# Fitting a minibinder to an anti-sigma factor antagonist

The starting design is an 86-residue helical minibinder set against an anti-sigma factor antagonist from Actinomycetota. Every structure and binding effect described here comes from computation rather than measurement.

Target sequence: MDVDISYPGEDAAVVSVRGALDIDTASEVRAAFDTLSDRAVIRIVADLTGLEFCDSIGLSTLIVAHRRCTDAGGWVRIAGPAPFLVRLLSVVGVAEAVSMYKTVDGAVRGDADQLVPPYKDDLAA

Starting binder: SSVFERVYEILKEMDPEVAEAFFDFWEEPTEEGLERFLREFAKDNKELEEFVEKIIKHIKGYESEDLKILALAFFVEARDFLKKNQ

A model of the two together, with the target as the first chain:
């Protein structure tokens, strides 16, 4: 698992996560969000294009970061979510609060044509 | 129907005791209520029991809405895990 912070502009940061985000790795991702919070960065793109796995611990780590940013007047946006993450966010009802984008650049700009829509998931199936 | 209703109905068919624990947690979301639901769900599966104990250590200080989100994510993942091992 690999975590990097980059700054595409003065107003936002990108946290890039590669590999697995789970109980064993969540602390590194949390540390990246804590670093940004200490610098008063309240607009964050979570770049998940390299994310291969995310369990419930991983998901909760992202949601806590989002809540922290929105409480401060900012946001967290997701870039490049694989279908499994789109499903999880849609089922748990978080997808309307945490916007998903096809690309990092789209997420940074907030480009409406880059949005990834939530989709229905049948819990009974 | 609400996500609560959908999950509750599935749990009721699986095990009424687990469904009741979920209902009680959802009515008044606390760390203790979540622990009880998670442990009841996982009671017959050692791998799920081990994962649940890790979750319980992780959730210190979570607000009620975050606890609900975790409960739903756990349900989806644990159910998929149980289906995979059938």
């Amino acid at each position: 698992m690999d975590v990097d912070i980059s700054y595409p502009g003065e107003d936002a940061a990108v946290v890039s996560v590669r590999g697995a985000l789970d109980i064993d790795t969540a602390s590194e991702v949390r540390a990246a969000f804590d670093t940004l919070s200490d610098r008063a960065v309240i607009r964050i793109v979570a770049d998940l294009t390299g994310l291969e796995f995310c369990d419930s611990i991983g998901l909760s780590t992202l949601i806590v970061a989002h809540r922290r940013c929105t409480d401060a007047g900012g946001w967290v946006r997701i870039a490049g979510p694989a279908p499994f993450l789109v499903r999880l966010l849609s089922v748990v009802g978080v997808a309307e609060a945490v916007s998903m984008y096809k690309t990092v650049d789209g997420a940074v700009r907030g480009d409406a044509d880059q949005l990834v829509p939530p989709y229905k998931d049948d819990l009974a199936a | 129907s609400s996500v609560f209703e959908r999950v509750y109905e599935i749990l009721k068919e699986m095990d009424p005791e687990v469904a009741e624990a979920f209902f009680d947690f959802w009515e008044e979301p606390t760390e203790e209520g979540l622990e009880r639901f998670l442990r009841e769900f996982a009671k017959d599966n050692k791998e799920l029991e081990e994962f649940v104990e890790k979750i319980i250590k992780h959730i210190k200080g979570y607000e009620s809405e975050d606890l609900k989100i975790l409960a739903l994510a756990f349900f989806v993942e644990a159910r998929d895990f149980l289906k995979k091992n059938q």

The binder's fourth helix lies against target Ile23, Asp55 and Ile57. Its fifth follows the target helix running from Ser56 to Arg67 and reaches a greasy patch around target Val92. Its first helix meets Leu123 in the target's tail.

## The target's tail and Arg67

The p.Arg6Gln, p.Tyr62Met mutant should bind more avidly than the starting design. In the first helix, Gln6 keeps arginine's contact with target Leu123 and adds a hydrogen bond to its backbone. In the loop before the fifth helix, Met62 gives up tyrosine's hydrogen bond to target Ser60 and finds no stable partner. Either change could be responsible, and both carry forward.

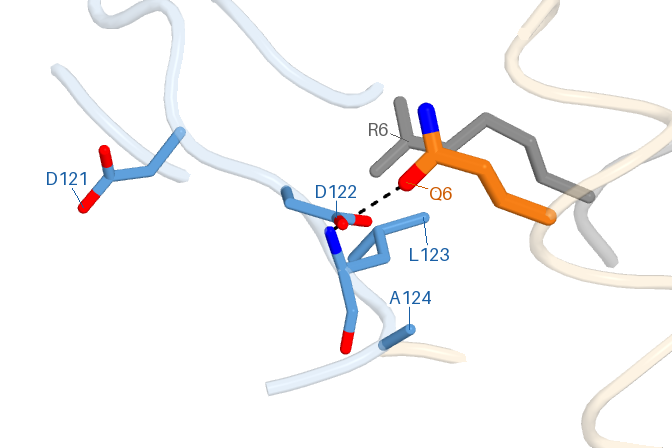
The p.Arg6Gln change near target Asp122 and Leu123, with the old side chain gray, the new one orange and target residues blue. Each close-up shows one of several predicted models, with close polar atoms joined by dashes; the text goes by what most predictions agree on, which may be fewer bonds.

Following p.Glu63Lys, the binder is predicted to bind about as tightly as the best design so far. This loop position trades a salt bridge with target Arg67 for a positive charge beside it. That would normally be unfavorable, but flexible side chains may simply move apart. Glu63 stays.

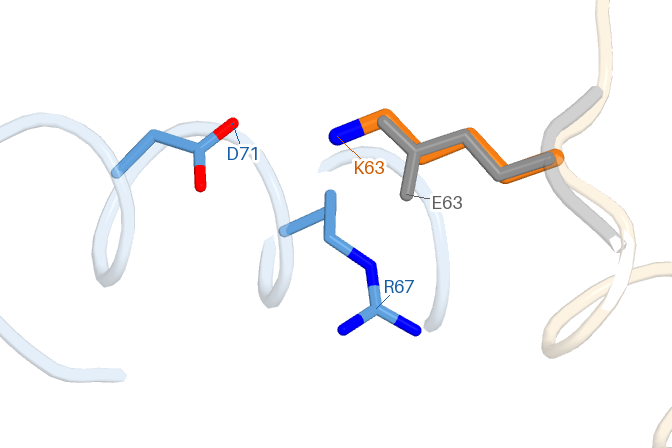
The p.Glu63Lys change beside target Arg67 and Asp71.

With p.Asp66Asn present, the binder's hold is expected to loosen. Asp66, in the fifth helix, rests against target Ile63 and forms its own salt bridge with target Arg67. Asparagine is similar in size but neutral, and the mutant cannot be placed reliably on the target. This charge pair seems to matter more than the loop's, and Asp66 stays.

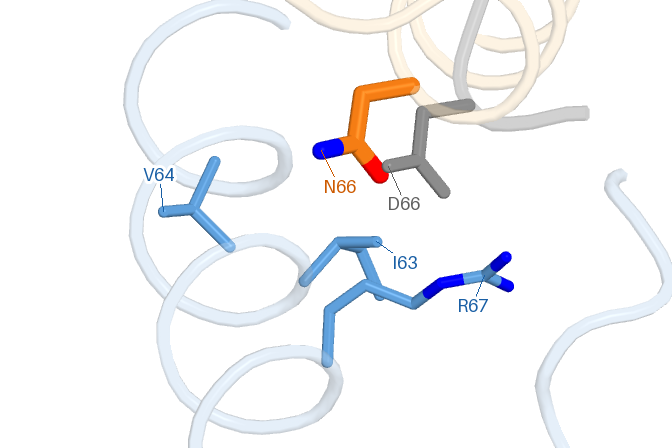
The p.Asp66Asn change with target Ile63, Val64 and Arg67.

## Around target Asp55, Ser56 and Ile57

For p.Phe51Tyr, p.Lys54His and p.Ile55Leu, all in the fourth helix, the prediction is much stronger binding. Phe51 only leaned against target Asp55, whereas Tyr51 hydrogen-bonds to it and to the backbone of target Ser56 and Ile57. His54 keeps the contact with target Ile23, and Leu55 touches target Ser56 as well as Ile57.

Nearby, binder Leu70 shifts from target Ser56 toward Leu59 and Ser60, and binder Met62 settles against that same Ser60. The tyrosine hydroxyl is an appealing explanation, since backbone groups at the start of a helix often lack partners, but this mutant cannot isolate it. All three changes are kept.

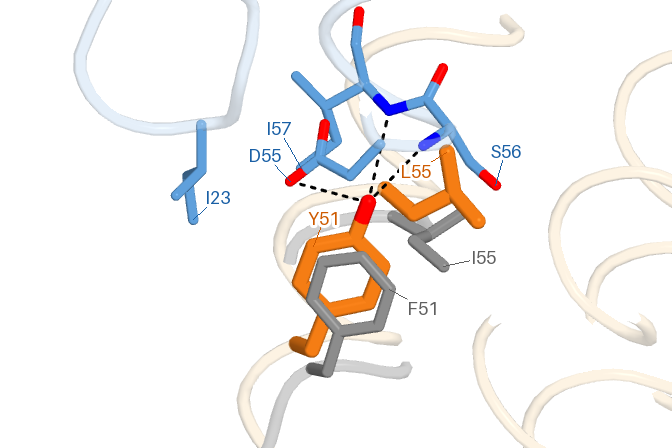
The p.Phe51Tyr and p.Ile55Leu changes among target Ile23, Asp55, Ser56 and Ile57.

Should p.Leu55Met and p.Asp66Ser be adopted, the target is predicted to be held much more weakly. Met55 reaches the same target residues as leucine. Ser66, however, loses the salt bridge to target Arg67 and only grazes target Ile63. That loss echoes the asparagine mutant, though methionine may contribute. Neither change is kept.

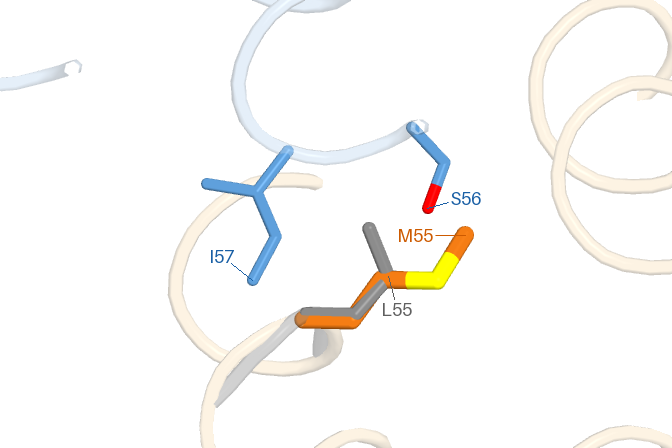
The p.Leu55Met change next to target Ser56 and Ile57.

## The fifth helix and its neighbors

The p.Gln6Met, p.Leu72Ile mutant should bind much as the best design so far does. Met6 still touches target Leu123 but loses the backbone hydrogen bond, which suggests that this bond is not essential. In the fifth helix, Ile72 covers target Val92 as leucine did. The design stays as it is.

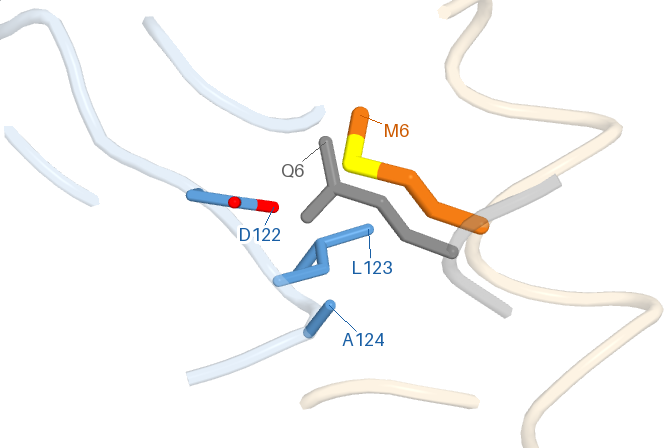
The p.Gln6Met change near target Asp122, Leu123 and Ala124.

Following p.Phe74Pro, the binder is expected to bind far less tightly. The backbone of Phe74 hydrogen-bonds to target Ser56, and the mutant has no dependable bound arrangement. Proline lacks an amide hydrogen and tends to kink helices, so it probably disturbs the middle of the fifth helix. Phe74 remains.

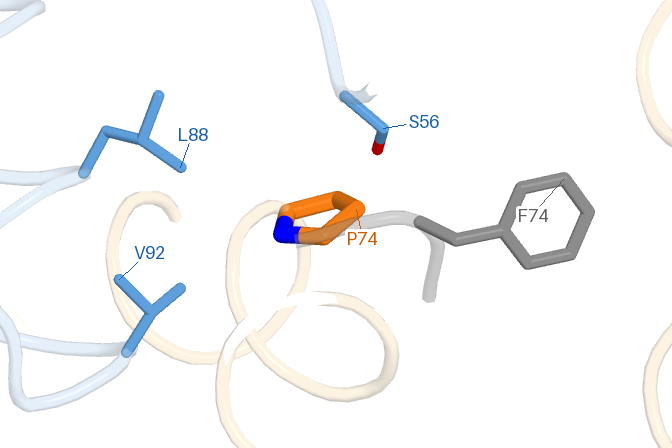
The p.Phe74Pro change laid onto the earlier design's pose, with target Ser56, Leu88 and Val92.

With p.Leu55Glu, p.Met62Leu and p.Leu70Phe present, the modelled hold loosens sharply. The original side chains cover a stretch of target helix from Ser56 to Ile63, and the mutant's position on it is uncertain. A charge against target Ile57 or a rigid ring against target Ser60 could each be costly, but the effects cannot be separated. All three are dropped.

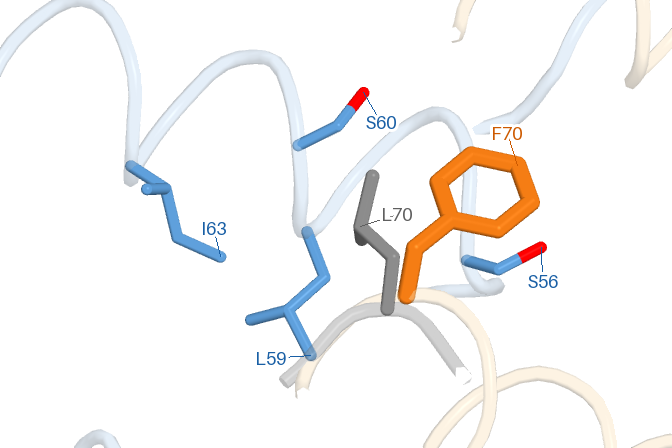
The p.Leu70Phe change with target Ser56, Leu59, Ser60 and Ile63.

For p.Glu77Leu, the prediction is much weaker binding. Glu77, in the fifth helix, hydrogen-bonds to both the side chain and the backbone of target Ser56. Leucine touches target Asp55 and Leu88 but can make neither bond. The added greasy contact apparently does not compensate for leaving these polar groups without their partner, so the change is discarded.

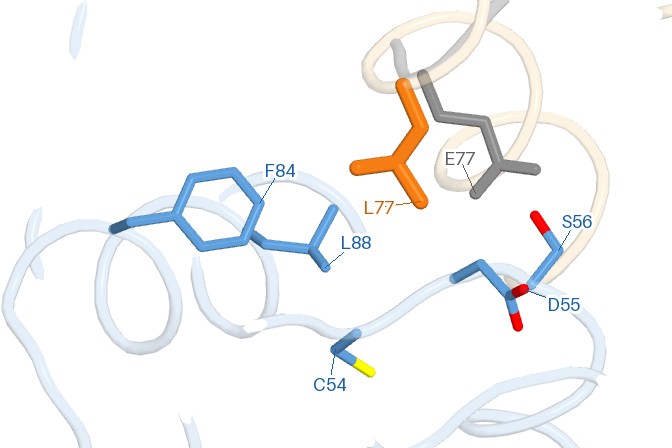
The p.Glu77Leu change near target Asp55, Ser56, Phe84 and Leu88.

Should p.His54Phe and p.Lys83Trp be adopted, the target is expected to be held far more weakly. Phe54 meets target Ile23 as histidine did, while Trp83, near the binder's end, loses lysine's faint touch on target Ala125. Binder Glu63 and Glu77 also shed some contact. These small differences do not explain so large a drop, and both changes are set aside.

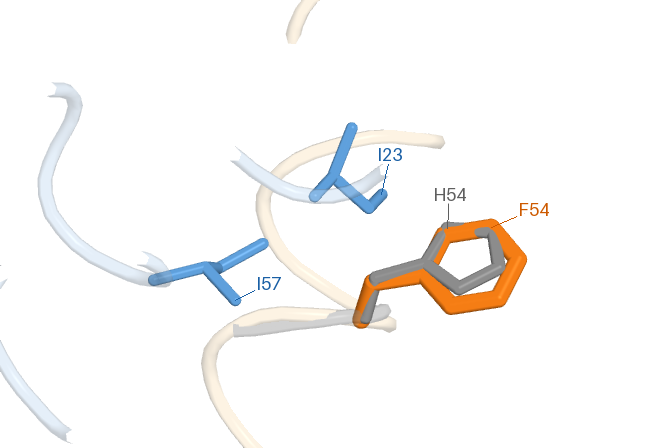
The p.His54Phe change beside target Ile23 and Ile57.

The p.Leu72Val, p.Phe74Thr, p.Arg79Phe mutant should bind far less avidly than the best design so far. Val72 still meets target Val92, and Thr74 even adds a hydrogen bond to target Ser56. Phe79, however, loses arginine's hydrogen bond to the backbone of target Leu123. That loss may matter, as may placing valine and threonine, both poor helix formers, close together. None is retained.

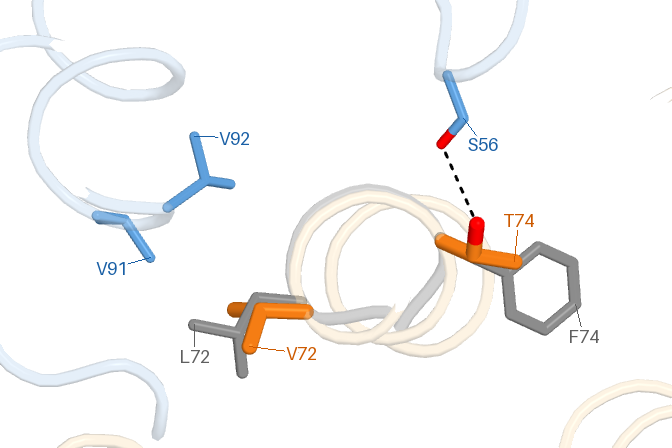
The p.Leu72Val and p.Phe74Thr changes with target Ser56, Val91 and Val92.

## Along the target helix from Ser56 to Arg67

Following p.Leu55Pro and p.Asp66Thr, the binder is predicted to bind much less tightly. Pro55 only brushes target Ser56 and Ile57, and binder Tyr51, a turn away, loses its hydrogen bonds to target Asp55 and Ser56, which suggests a distorted fourth helix. Thr66 offers target Arg67 a hydrogen bond in place of the salt bridge. Both changes are dropped.

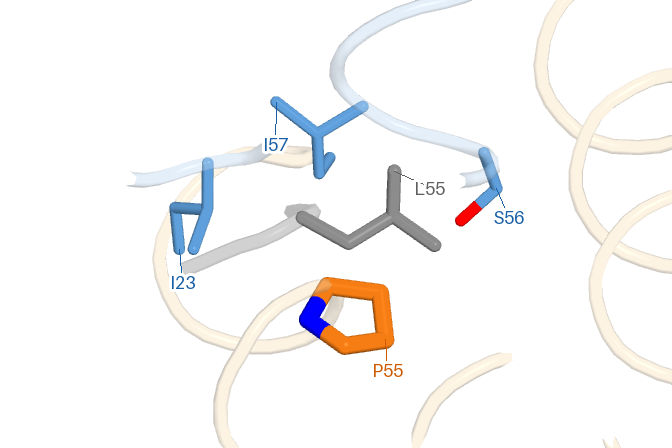
The p.Leu55Pro change near target Ile23, Ser56 and Ile57.

With p.Asp66Ala and p.Ala73Gly present, the computed hold loosens greatly, and no reliable complex emerges. Alanine removes the charge facing target Arg67. Glycine removes a methyl group lying lightly against target Ser56, Leu59 and Val92, and may also make the fifth helix floppier. Neither carries forward.

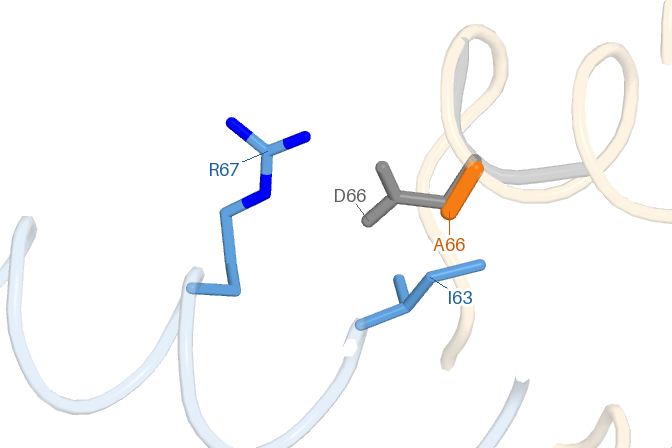
The p.Asp66Ala change laid onto the earlier design's pose, with target Ile63 and Arg67.

For p.Leu70Met, the prediction is stronger binding. Leucine touched target Leu59, Ser60 and Ile63, and methionine keeps the last two while exchanging Leu59 for Ser56. Binder Ala73 gains a backbone hydrogen bond to target Ser56, and binder Glu65 a salt bridge to target Arg67. A flexible, unbranched side chain may let the helices settle together more closely. Met70 joins the design.

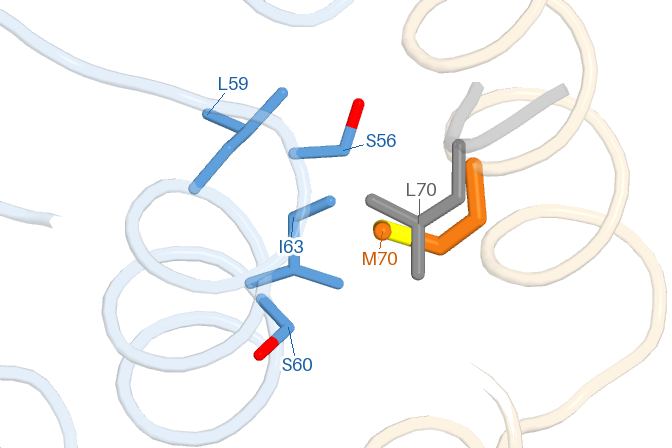
The p.Leu70Met change with target Ser56, Leu59, Ser60 and Ile63.

Should p.Asp66His, p.Ile69His and p.Arg79Asp be adopted, the target is predicted to be held much more weakly. His66 keeps target Ile63 but loses the salt bridge. Ile69 sat among target Ile63, Val92 and Val94, whereas the more polar histidine reaches only target Gly93 and Val94. Asp79 lets go of the target's tail. Each is a plausible cost, and all are discarded.

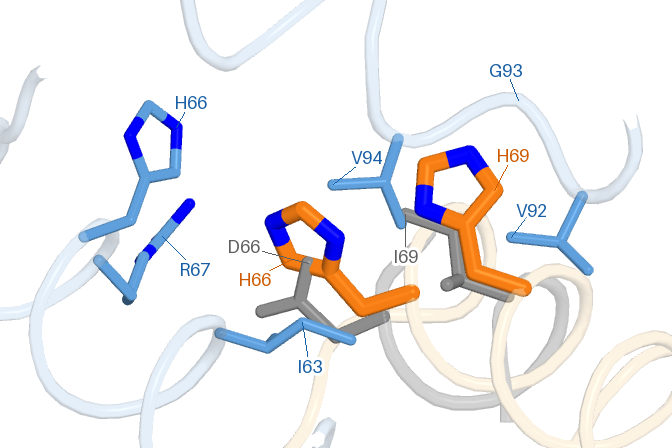
The binder's p.Ile69His and p.Asp66His changes near target Ile63, Arg67, Val92 and Val94.

## Either side of target Ser56

The p.Gln6Arg, p.Tyr51Phe, p.Ala73Val mutant should bind less avidly than the best design so far. Arg6 trades the bond to target Leu123 for a salt bridge with target Asp122. Phe51 loses all of tyrosine's hydrogen bonds. Val73 presses against target Ser56, Leu59 and Val92, while the backbone bonds from binder positions 73 and 74 to that serine disappear. Lost polar contacts may outweigh the added packing, though no single change can be blamed. None is kept.

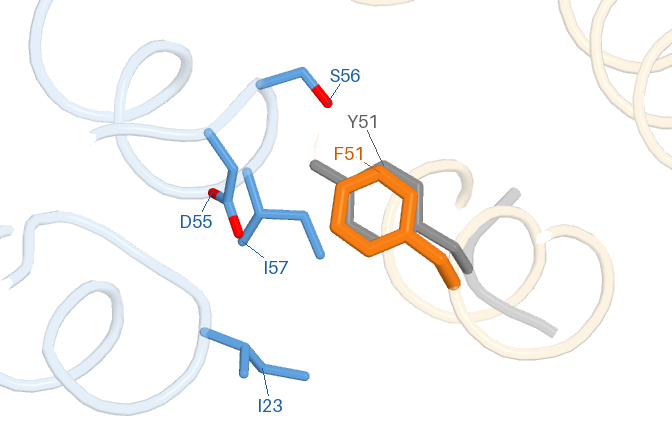
The p.Tyr51Phe change among target Ile23, Asp55, Ser56 and Ile57.

Following p.Val76Leu and p.Glu77Gln, the binder is expected to bind more tightly. In the fifth helix, the longer Leu76 makes firm contact with target Val91 and Leu123, which valine only skimmed. Gln77 preserves the hydrogen bonds to target Ser56, unlike leucine earlier, and removes a negative charge beside target Asp55. Both changes plausibly help, and they are kept together.

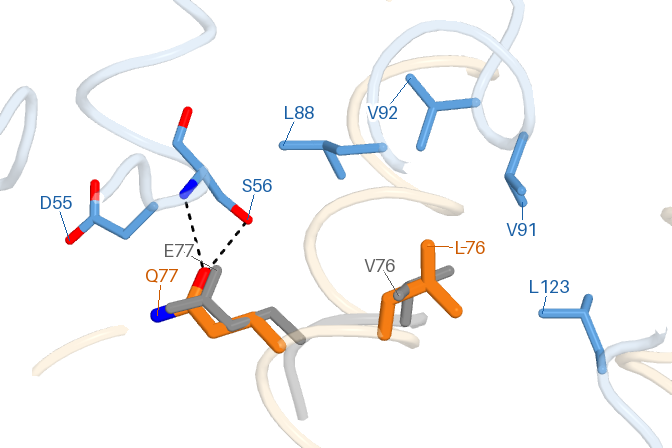
The p.Glu77Gln and p.Val76Leu changes near target Asp55, Ser56, Val91 and Leu123.

## What this target wants

That last mutant is the best design overall, with a confidently modelled interface and much stronger predicted binding than the start. It carries p.Arg6Gln, p.Phe51Tyr, p.Lys54His, p.Ile55Leu, p.Tyr62Met, p.Leu70Met, p.Val76Leu and p.Glu77Gln.

Final binder: SSVFEQVYEILKEMDPEVAEAFFDFWEEPTEEGLERFLREFAKDNKELEEYVEHLIKHIKGMESEDLKIMALAFFLQARDFLKKNQ

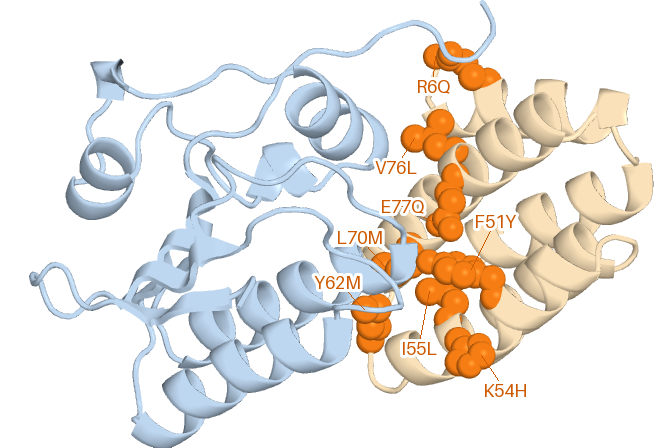
The final complex, with the target pale blue, the binder pale orange and side chains that differ from the start as orange spheres.

The predictions favor hydrogen-bonding partners around target Asp55, Ser56 and Ile57, supplied by binder Tyr51, Gln77 and the backbone of positions 73 and 74. They also favor aspartate at binder position 66, facing target Arg67. Every mutant replacing it fares worse, although only asparagine is tested alone.

Around these polar anchors, the favored side chains are mostly nonpolar and aliphatic: Leu55 against target Ile57, Met70 along target Ser56 to Ile63, and Ile69, Leu72 and Leu76 over target Val91, Val92 and Val94. Binder Arg79 holds the target's tail, while positions 6 and 63 appear more forgiving.

The predictions argue against proline in the contacting helices, a greasy side chain at binder position 77, and losing the negative charge at 66. Large aromatics at binder positions 54, 70, 79 and 83 also appear in weaker designs, but only alongside other changes, so that warning is less certain.